The binder in this exercise covers a patch made of helices, strands and a loop on a C-type lectin domain-containing protein from the turtle group Durocryptodira. It is a three-helix minibinder of 63 residues. Every structure here is a prediction, and each verdict on binding is computed from the modelled interface rather than measured.

Target sequence: MPRVRPVSHAGCTWTGLAPEQLPSETIRGSEKMGPVAYFSLCLLGCLIFNPSLEGVQGVACPRSWLPFHDSCYRYVPQEKTWMEAEADCQNHWHGAHLISIHSAEENNILADYMKWNLTKNSPVWIGLSDPMEDQSWRWTDESPVSFRAWEKGQPNNQNSNEHCVVLERPGFQKWHDYPCDRRFSFICKRKP

Starting binder: DEEKKIKKLAKKLAKEIMKKAKKQAGGDDEMLEQITFLYMYRATKDNPELSKYAFKILKEKLQ

The predicted pose of the binder on its target:
């Protein structure tokens, strides 16, 4: 069946993006447009003109906060206990909490964000805890717990004393439970 | 040979990302770092080897 719309969304084709929507230094007829330069400009065109990438530029966050979808994130390098970290998020920024994570996409960008910003080889606190000490995990921002990224064999409640959750090194993609009085850096999350 | 191609692509991609990020950051170095991360993430999230090399190159360029 023929399509009504042009099919340029599968590849960020140069011809599917009007020249006037590209950065000025990428205009047609650039003197040194080789195949590699063209491919690079196509990738950047995908970054600029692809609607699924609009979140890169869309959400207004405070200065130095990472925008992603409808939320803002900030890495805090100072190492604190879990409860001190949660209090620090709340005290410094209205509506902020330790991060909650609700999708694989959110988990993945936070892992990469951590590797980008982290200067210490240690776990990072997230906003998940077991305040009743019965493995009933809850986010500090009270959002529902549905997405999970526990590493295999976790949570293990080692020594019956692990009631707070980290992104574990080296990939920062997998969750581990840890004693809440350990001191780690953390990530705060808020709405714009 | 394949790895060499990915490293070359990462170099070209990092150059273009840095150029675009600098333009959008408008001289704000903290914003530059955040925008650079976002462009790198979006451009390379589906290619882990490309992401690895682009990550390293861009971190070096920001220092």
């Amino acid at each position: 069946m023929p399509r009504v719309r042009p099919v340029s969304h599968a590849g960020c084709t140069w011809t599917g993006l009007a020249p006037e929507q590209l950065p000025s230094e990428t205009i047609r007829g650039s003197e040194k447009m080789g195949p590699v330069a063209y491919f690079s400009l196509c990738l950047l065109g995908c970054l600029i003109f692809n609607p699924s990438l609009e979140g890169v530029q869309g959400v207004a966050c405070p200065r130095s906060w990472l925008p992603f979808h409808d939320s803002c994130y900030r890495y805090v390098p100072q190492e604190k206990t879990w409860m001190e970290a949660e209090a620090d998020c709340q005290n410094h920024w209205h509506g902020a909490h330790l991060i909650s994570i609700h999708s694989a996409e959110e988990n993945n960008i936070l892992a990469d964000y951590m590797k980008w910003n982290l200067t210490k080889n240690s776990p990072v606190w997230i906003g998940l805890s077991d305040p009743m000490e019965d493995q009933s995990w809850r986010w500090t921002d009270e959002s529902p717990v549905s997405f999970r990224a526990w590493e295999k064999g976790q949570p293990n409640n080692q020594n019956s004393n692990e009631h707070c959750v980290v992104l574990e090194r080296p990939g920062f993609q997998k969750w581990h439970d840890y004693p809440c009085d350990r001191r780690f850096s953390f990530i705060c999350k808020r709405k714009p | 040979d394949e790895e060499k191609k990915i490293k070359k692509l990462a170099k070209k991609l990092a150059k273009e990302i840095m150029k675009k990020a600098k333009k959008q950051a408008g001289g704000d170095d903290e914003m530059l770092e955040q925008i650079t991360f976002l462009y790198m993430y979006r451009a390379t999230k589906d290619n882990p080897e490309l992401s690895k090399y682009a990550f390293k190159i861009l971190k070096e360029k920001l220092q």

Each trial mutates the parent, meaning the best binder so far, and is judged against it.

Trial 1. What does L38F, in the binder's second helix, do to the complex?

Result: It is predicted to destabilize it. Leu38 rests on the target's Val56 and Leu66, whereas phenylalanine meets Leu53 and Pro67. The binder moves, and its Gln34 gains a hydrogen bond to target Asn117. The rigid ring may fit this hydrophobic spot less well than leucine.

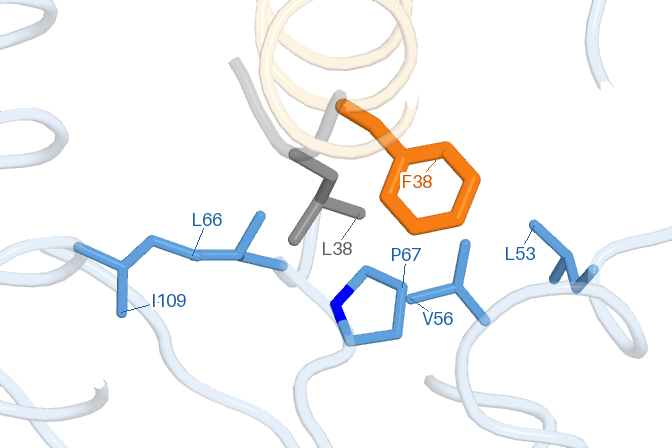
L38F near target Leu53, Val56, Leu66 and Pro67, with the old side chain gray, the new one orange and target residues blue. Only one of the repeated predictions is pictured each time, with dashes for its possible hydrogen bonds; a bond that most other predictions lack is treated as absent in the text.

Trial 2. How does L9F, in the first helix, compare with the parent?

Result: It ranks about level. Neither side chain holds a consistent contact with the target. The binder repositions, parting its Lys20 from target Ile48 and its Leu38 from target Val56, at no apparent net cost.

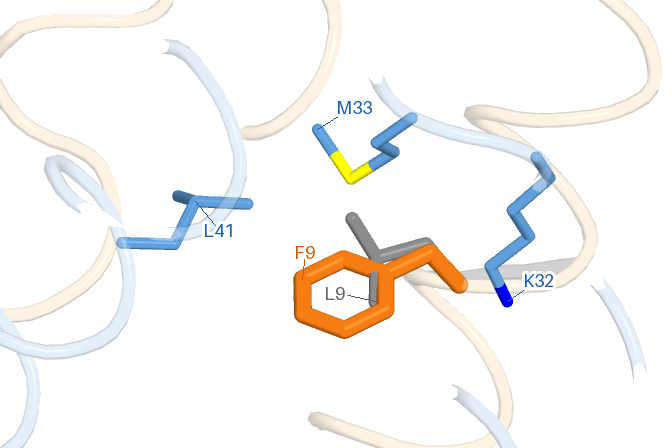
L9F near target Lys32, Met33 and Leu41, with the old binder laid onto the new pose.

Trial 3. What follows from L38M/F55W, in the second and third helices?

Result: The pair is predicted to be very harmful. Met38 keeps target Leu66 but not Val56. Trp55 stays on target Trp116 and trades Lys115 for Asp112. The binder sits differently, and its Glu30 loses a hydrogen bond to target Ser64. A flexible methionine or a bulky indole could be responsible; the trial cannot separate them.

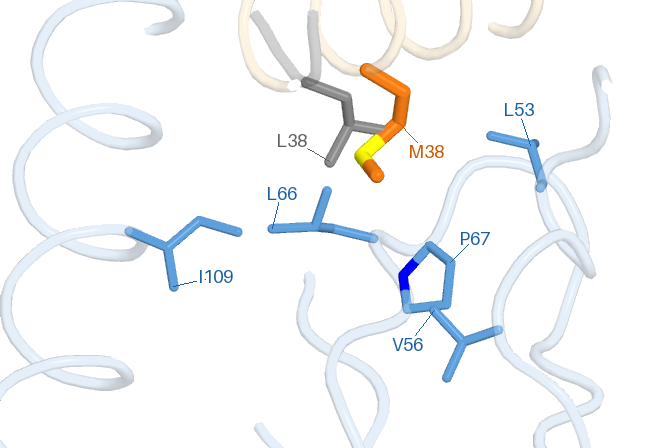
L38M with target Leu53, Val56, Leu66 and Pro67.

Trial 4. How does R42Y, in the second helix, fare?

Result: It ranks higher and becomes the parent. Arg42 lies against the target's Leu47, while in the altered pose Tyr42 only grazes Phe68 and Ile109. An uncharged ring may suit these hydrophobic surroundings, though such light contacts hardly explain the gain.

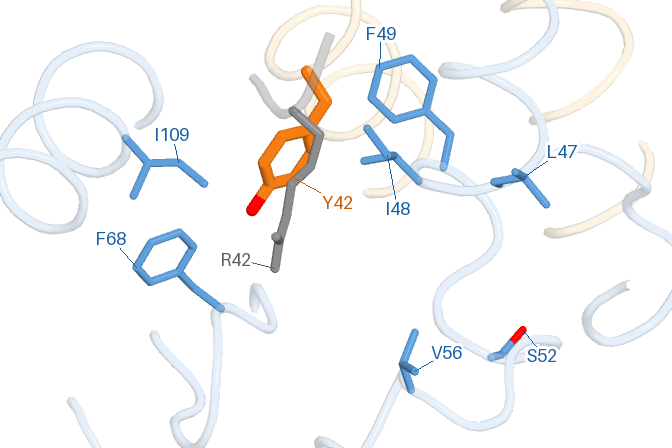
R42Y with target Leu47, Phe68 and Ile109.

Trial 5. What is the effect of E30Q/Y41V, both in the second helix?

Result: The variant ranks far lower, and it cannot be placed reliably on the target. In the parent, Glu30 hydrogen-bonds to target Ser64, and Tyr41 covers target Ile109 and Asp112. Glutamine removes a charge, and valine is both shorter than tyrosine and less suited to a helix. Either change could matter.

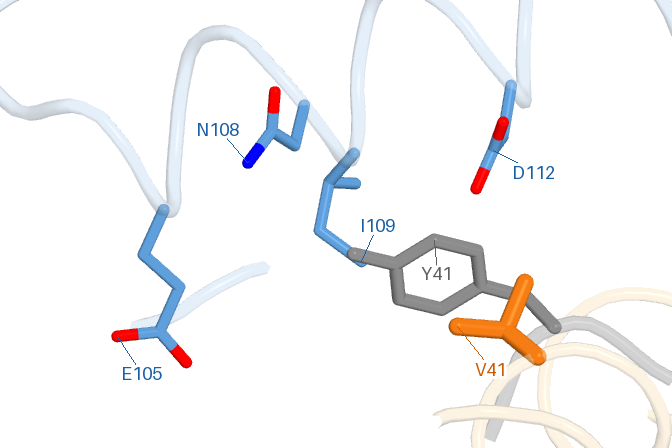
Y41V with target Glu105, Asn108, Ile109 and Asp112.

Trial 6. What happens with M31E/Q34V, near the start of the second helix?

Result: The pair is predicted to stabilize the complex and is carried forward. Like the methionine, Glu31 touches target Arg63, but it adds a hydrogen bond to the backbone of Ser64. Val34 keeps glutamine's contact with target Ser64 and also reaches Leu66. As the binder resettles, its Leu13 meets target Leu44, its Ala25 backbone bonds to Arg63, and its Glu33 stops leaning on Trp116. An acid near arginine and a nonpolar group near leucine both make chemical sense, but neither is tested alone.

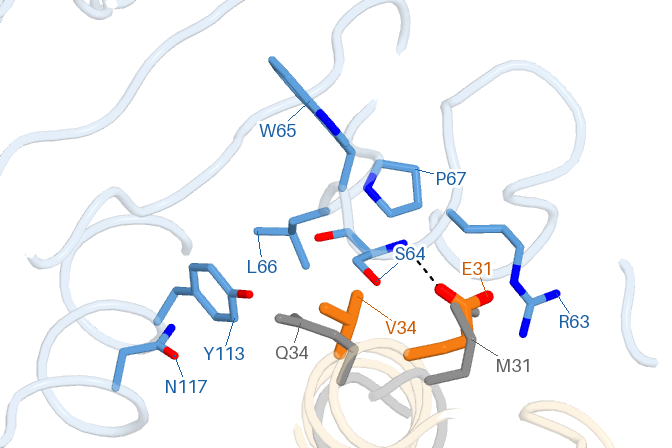
M31E/Q34V with target Arg63, Ser64 and Leu66.

Trial 7. What does K12L do in the first helix?

Result: It is predicted to be harmless. Lys12 touches the target's Leu41, while Leu12 finds no lasting partner, so that contact seems dispensable.

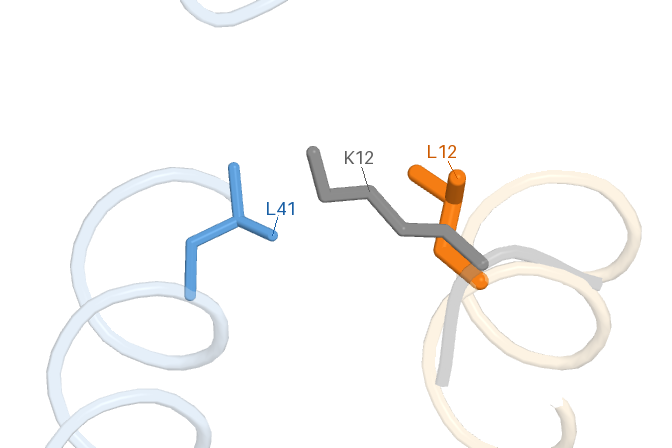
K12L with target Leu41.

Trial 8. Where does A43V, in the second helix, rank?

Result: Roughly where the parent does. Ala43 brushes target Ser40 and Leu43, and the larger valine settles against Leu47. The binder moves, bringing its Tyr39 onto target Leu53 and its Leu9 off target Leu41. These hydrophobic gains and losses may cancel.

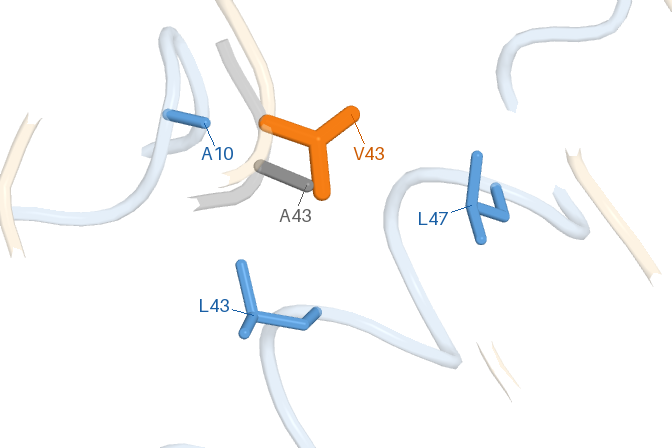
A43V with target Ala10, Leu43 and Leu47.

Trial 9. How does the complex respond to L58N, in the third helix?

Result: The mutation is predicted to be harmful. Leu58 presses against the target's Trp116, which asparagine scarcely reaches. In the changed pose, binder Glu33 loses its hydrogen bond to Trp116, Met40 leaves the same ring, and Phe55 leaves target Lys115. A small polar side chain probably makes a poor wall for the pocket around this tryptophan.

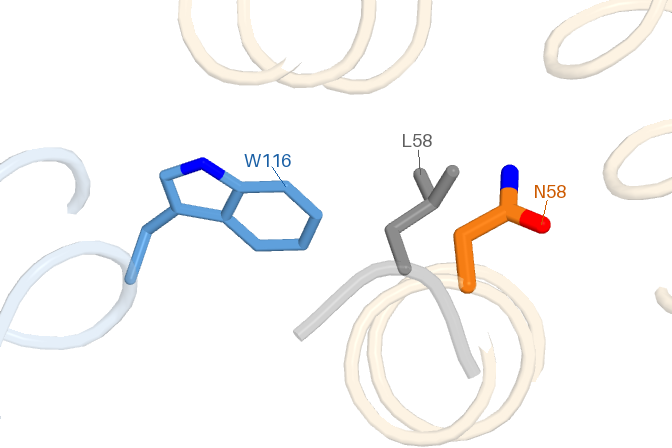
L58N with target Trp116.

Trial 10. What comes of L13I/K20F, both in the first helix?

Result: The ranking is essentially unchanged. Ile13 gives up leucine's contact with target Leu44. Lys20 touches target Leu47 and Ile48 and bonds to the Leu47 backbone, whereas Phe20 lies on Leu41. The binder rearranges, with its Glu16 replacing its Leu9 on target Leu41 and its Tyr39 reaching target Leu44. The first helix's contacts appear interchangeable.

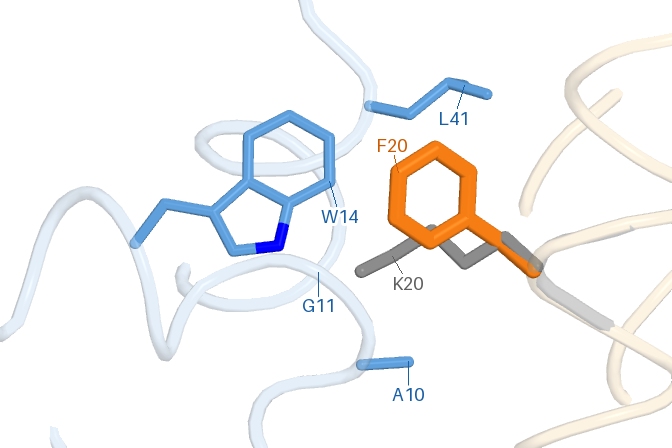
K20F near target Ala10, Gly11, Trp14 and Leu41, with the old binder laid onto the new pose.

Trial 11. What does M40F/F55K, in the second and third helices, change?

Result: The pair is predicted to be neutral. Both positions stay against the target's Trp116, and Lys55 replaces phenylalanine's side contact with target Lys115 by a hydrogen bond to its backbone. Lysine's long carbon chain can plausibly stand in for part of a ring. Binder Asp28, Leu38 and Tyr39 add contacts with target Arg63, Gln57 and Leu53, respectively, without net benefit.

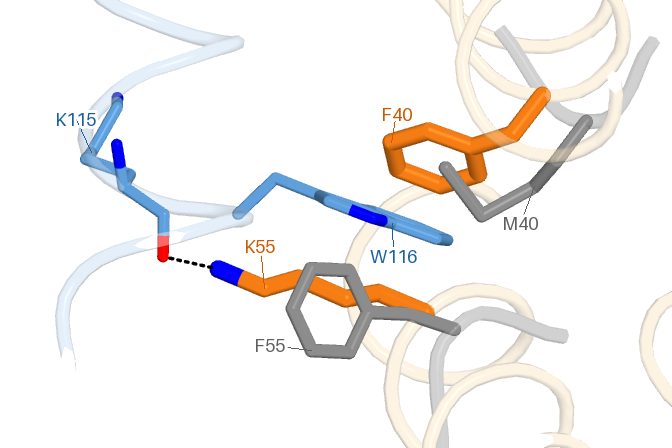
M40F/F55K with target Lys115 and Trp116.

Trial 12. How does L62F, at the end of the third helix, compare?

Result: It ranks alongside the parent. Both side chains rest on target Trp116, suggesting room for either hydrophobic shape. Binder Glu33 also settles onto that ring. At target Arg63, binder Asp28 adds a contact while Ala25 and Glu31 lose theirs.

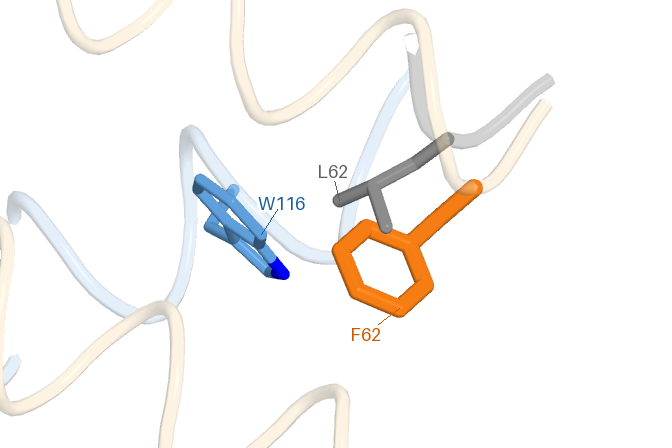
L62F with target Trp116.

Trial 13. What does F37Y, in the middle of the second helix, do?

Result: It is predicted to destabilize the complex severely, leaving no trustworthy bound arrangement. Phe37 nestles among the target's Leu66, Ile109, Asp112, Tyr113 and Trp116. Tyrosine adds only a hydroxyl, so this largely hydrophobic pocket probably lacks the space or the hydrogen-bond partner for one.

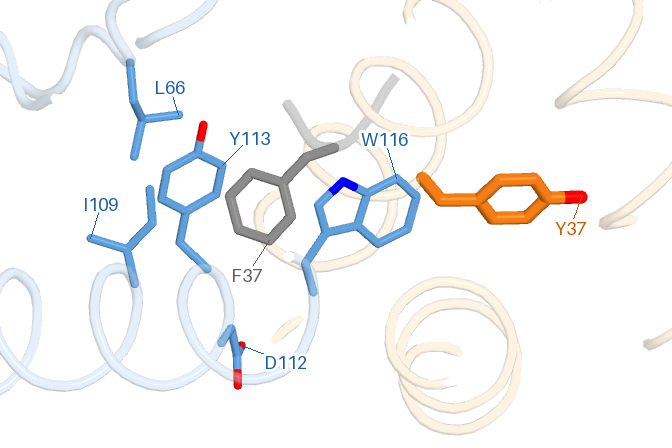
F37Y with target Leu66, Ile109, Asp112, Tyr113 and Trp116, the variant laid onto the parent's pose.

Trial 14. What follows from D28K, in the loop between the first two helices?

Result: The variant ranks lower. Asp28 forms a salt bridge with the target's Arg63. Lysine still touches that arginine but puts two positive charges together, which likely accounts for the drop. Hydrogen bonds from binder Ala25, Glu31 and Glu33 to target Arg63, Ser64 and Trp116 also disappear.

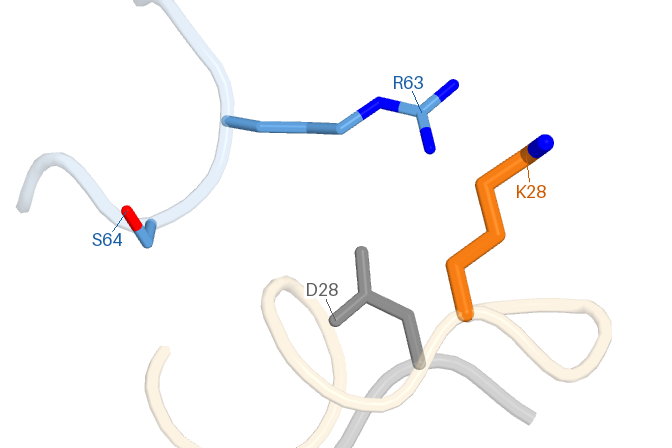
D28K with target Arg63 and Ser64.

Trial 15. How does E33N/S51K, in the second and third helices, fare?

Result: The pair is predicted to be helpful, and the variant takes over as parent. Glu33 hydrogen-bonds to target Trp116. Asn33 bonds to both Trp116 and Asn117, and its backbone bonds to Trp116 too. Ser51 has no regular partner, but the longer, positive Lys51 forms a salt bridge with target Asp112. Binder Leu38 and Tyr39 gain target Leu53, while Leu9 leaves target Leu41. Either set of new polar contacts could explain the improvement.

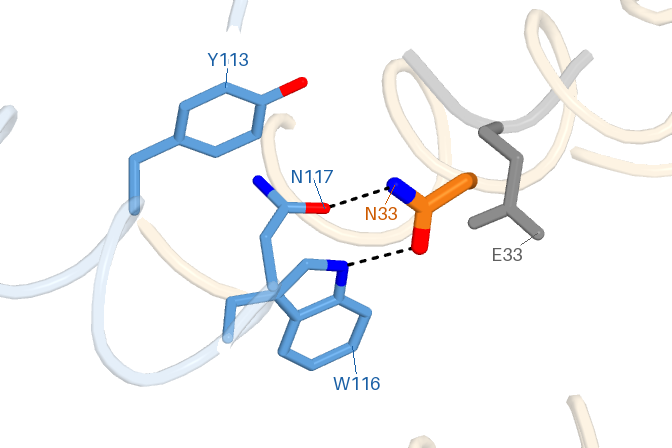
E33N with target Tyr113, Trp116 and Asn117.

Trial 16. What is the effect of E30W/Y39M, both in the second helix?

Result: Together they are predicted to destabilize the complex. Glu30 by now forms a salt bridge with target Arg74, while tryptophan only skims Ser64, Arg74, Tyr75 and Pro77. Tyr39 lies on target Leu53, while methionine just brushes Leu47. Either loss may outweigh the new hydrogen bonds from binder Lys59 to the backbone of target Lys115 and Leu118.

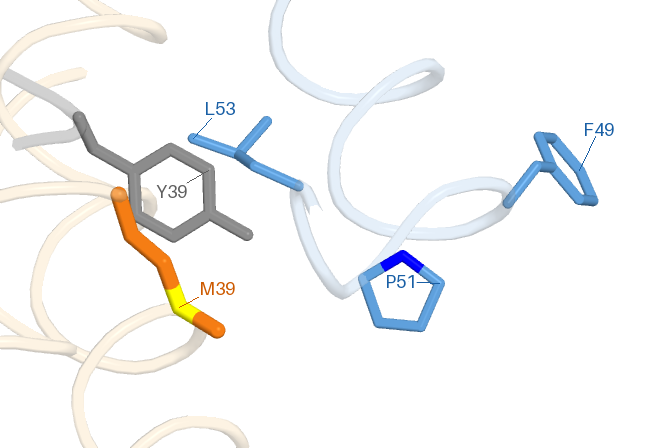
Y39M with target Phe49, Pro51 and Leu53.

Trial 17. Where does K12Q/L58S, in the first and third helices, rank?

Result: Lower than the parent. Neither residue at position 12 engages the target consistently. Ser58 still touches target Trp116, but binder Asn33 loses its backbone bond to that residue and Phe55 leaves target Lys115. Binder Lys51 and Lys59 add contacts with target Asp112 and Lys115. Given trials 7 and 9, the small polar residue at 58 is the likelier cause, though it is not isolated here.

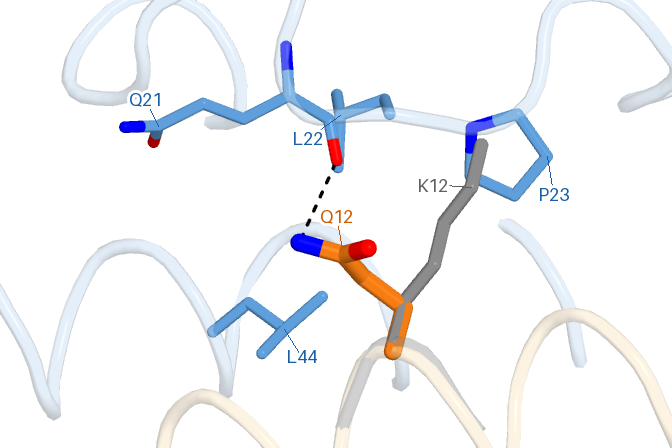
K12Q near target Gln21, Leu22, Pro23 and Leu44, with the old binder laid onto the new pose.

Trial 18. What does I17G do in the first helix?

Result: It is predicted to be very harmful. Neither residue makes a persistent target contact. The binder moves and even gains contacts, from Asn33 to target Trp116 and from Lys59 to the backbone of target Lys115 and Leu118, so the interface does not explain the fall. Glycine may weaken the helix and leave a hole in the binder's own core.

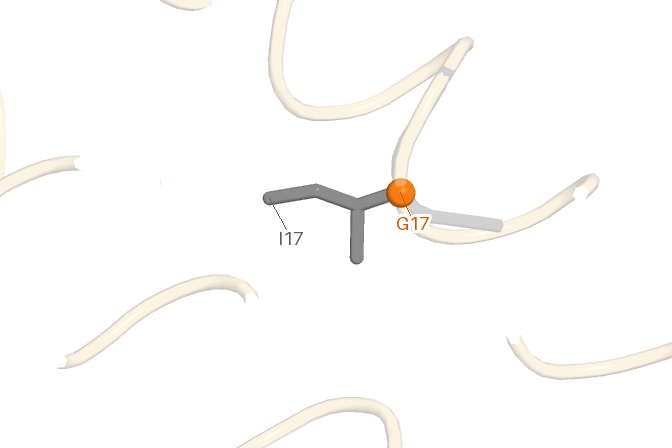
I17G with the old binder laid onto the new pose and no target residue close enough to draw.

The best design comes from trial 15 and carries M31E/E33N/Q34V/R42Y/S51K. It ranks far higher than the starting binder, and its interface is predicted with confidence.

Final binder: DEEKKIKKLAKKLAKEIMKKAKKQAGGDDEELNVITFLYMYYATKDNPELKKYAFKILKEKLQ

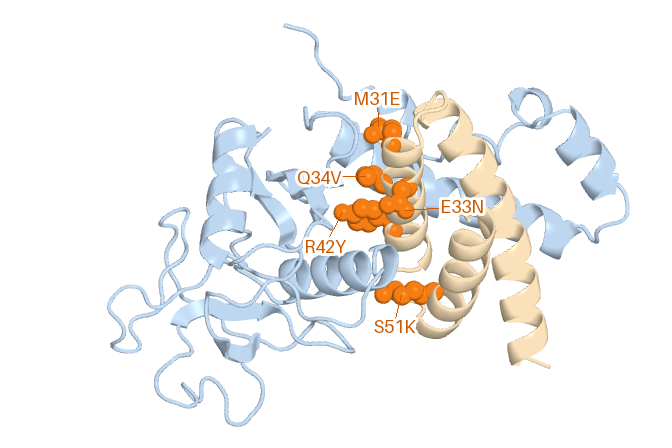
The whole final complex, with the target pale blue, the binder pale orange and the side chains that differ from the start as orange spheres.

The predictions favor a hydrophobic center built around the target's Trp116 and Leu66. Binder position 37 wants phenylalanine, and position 58 does better with leucine than with a small polar residue. Thr36, Met40, Phe55, Lys59 and Leu62 complete the enclosure of Trp116, with some freedom at 40, 55 and 62. Binder Val34 and Leu38 cover target Leu66, Tyr41 covers Ile109, and tyrosine is preferred to arginine at 42.

Around that center, the predictions favor matched polar groups. Binder Asp28 and Glu31 face target Arg63, Glu30 pairs with Arg74, Lys45 with Glu105 and Lys51 with Asp112, while Asn33 bonds to Trp116 and Asn117. Several of these, like Val34 and Tyr41, are supported only by paired mutations or by the modelled contacts. The first helix tolerates changes at 9, 12, 13 and 20 but appears to need Ile17 for its structure. The changes to avoid are a hydroxyl at 37, an aromatic ring at 38, a positive charge at 28, a small polar side chain at 58 and glycine at 17.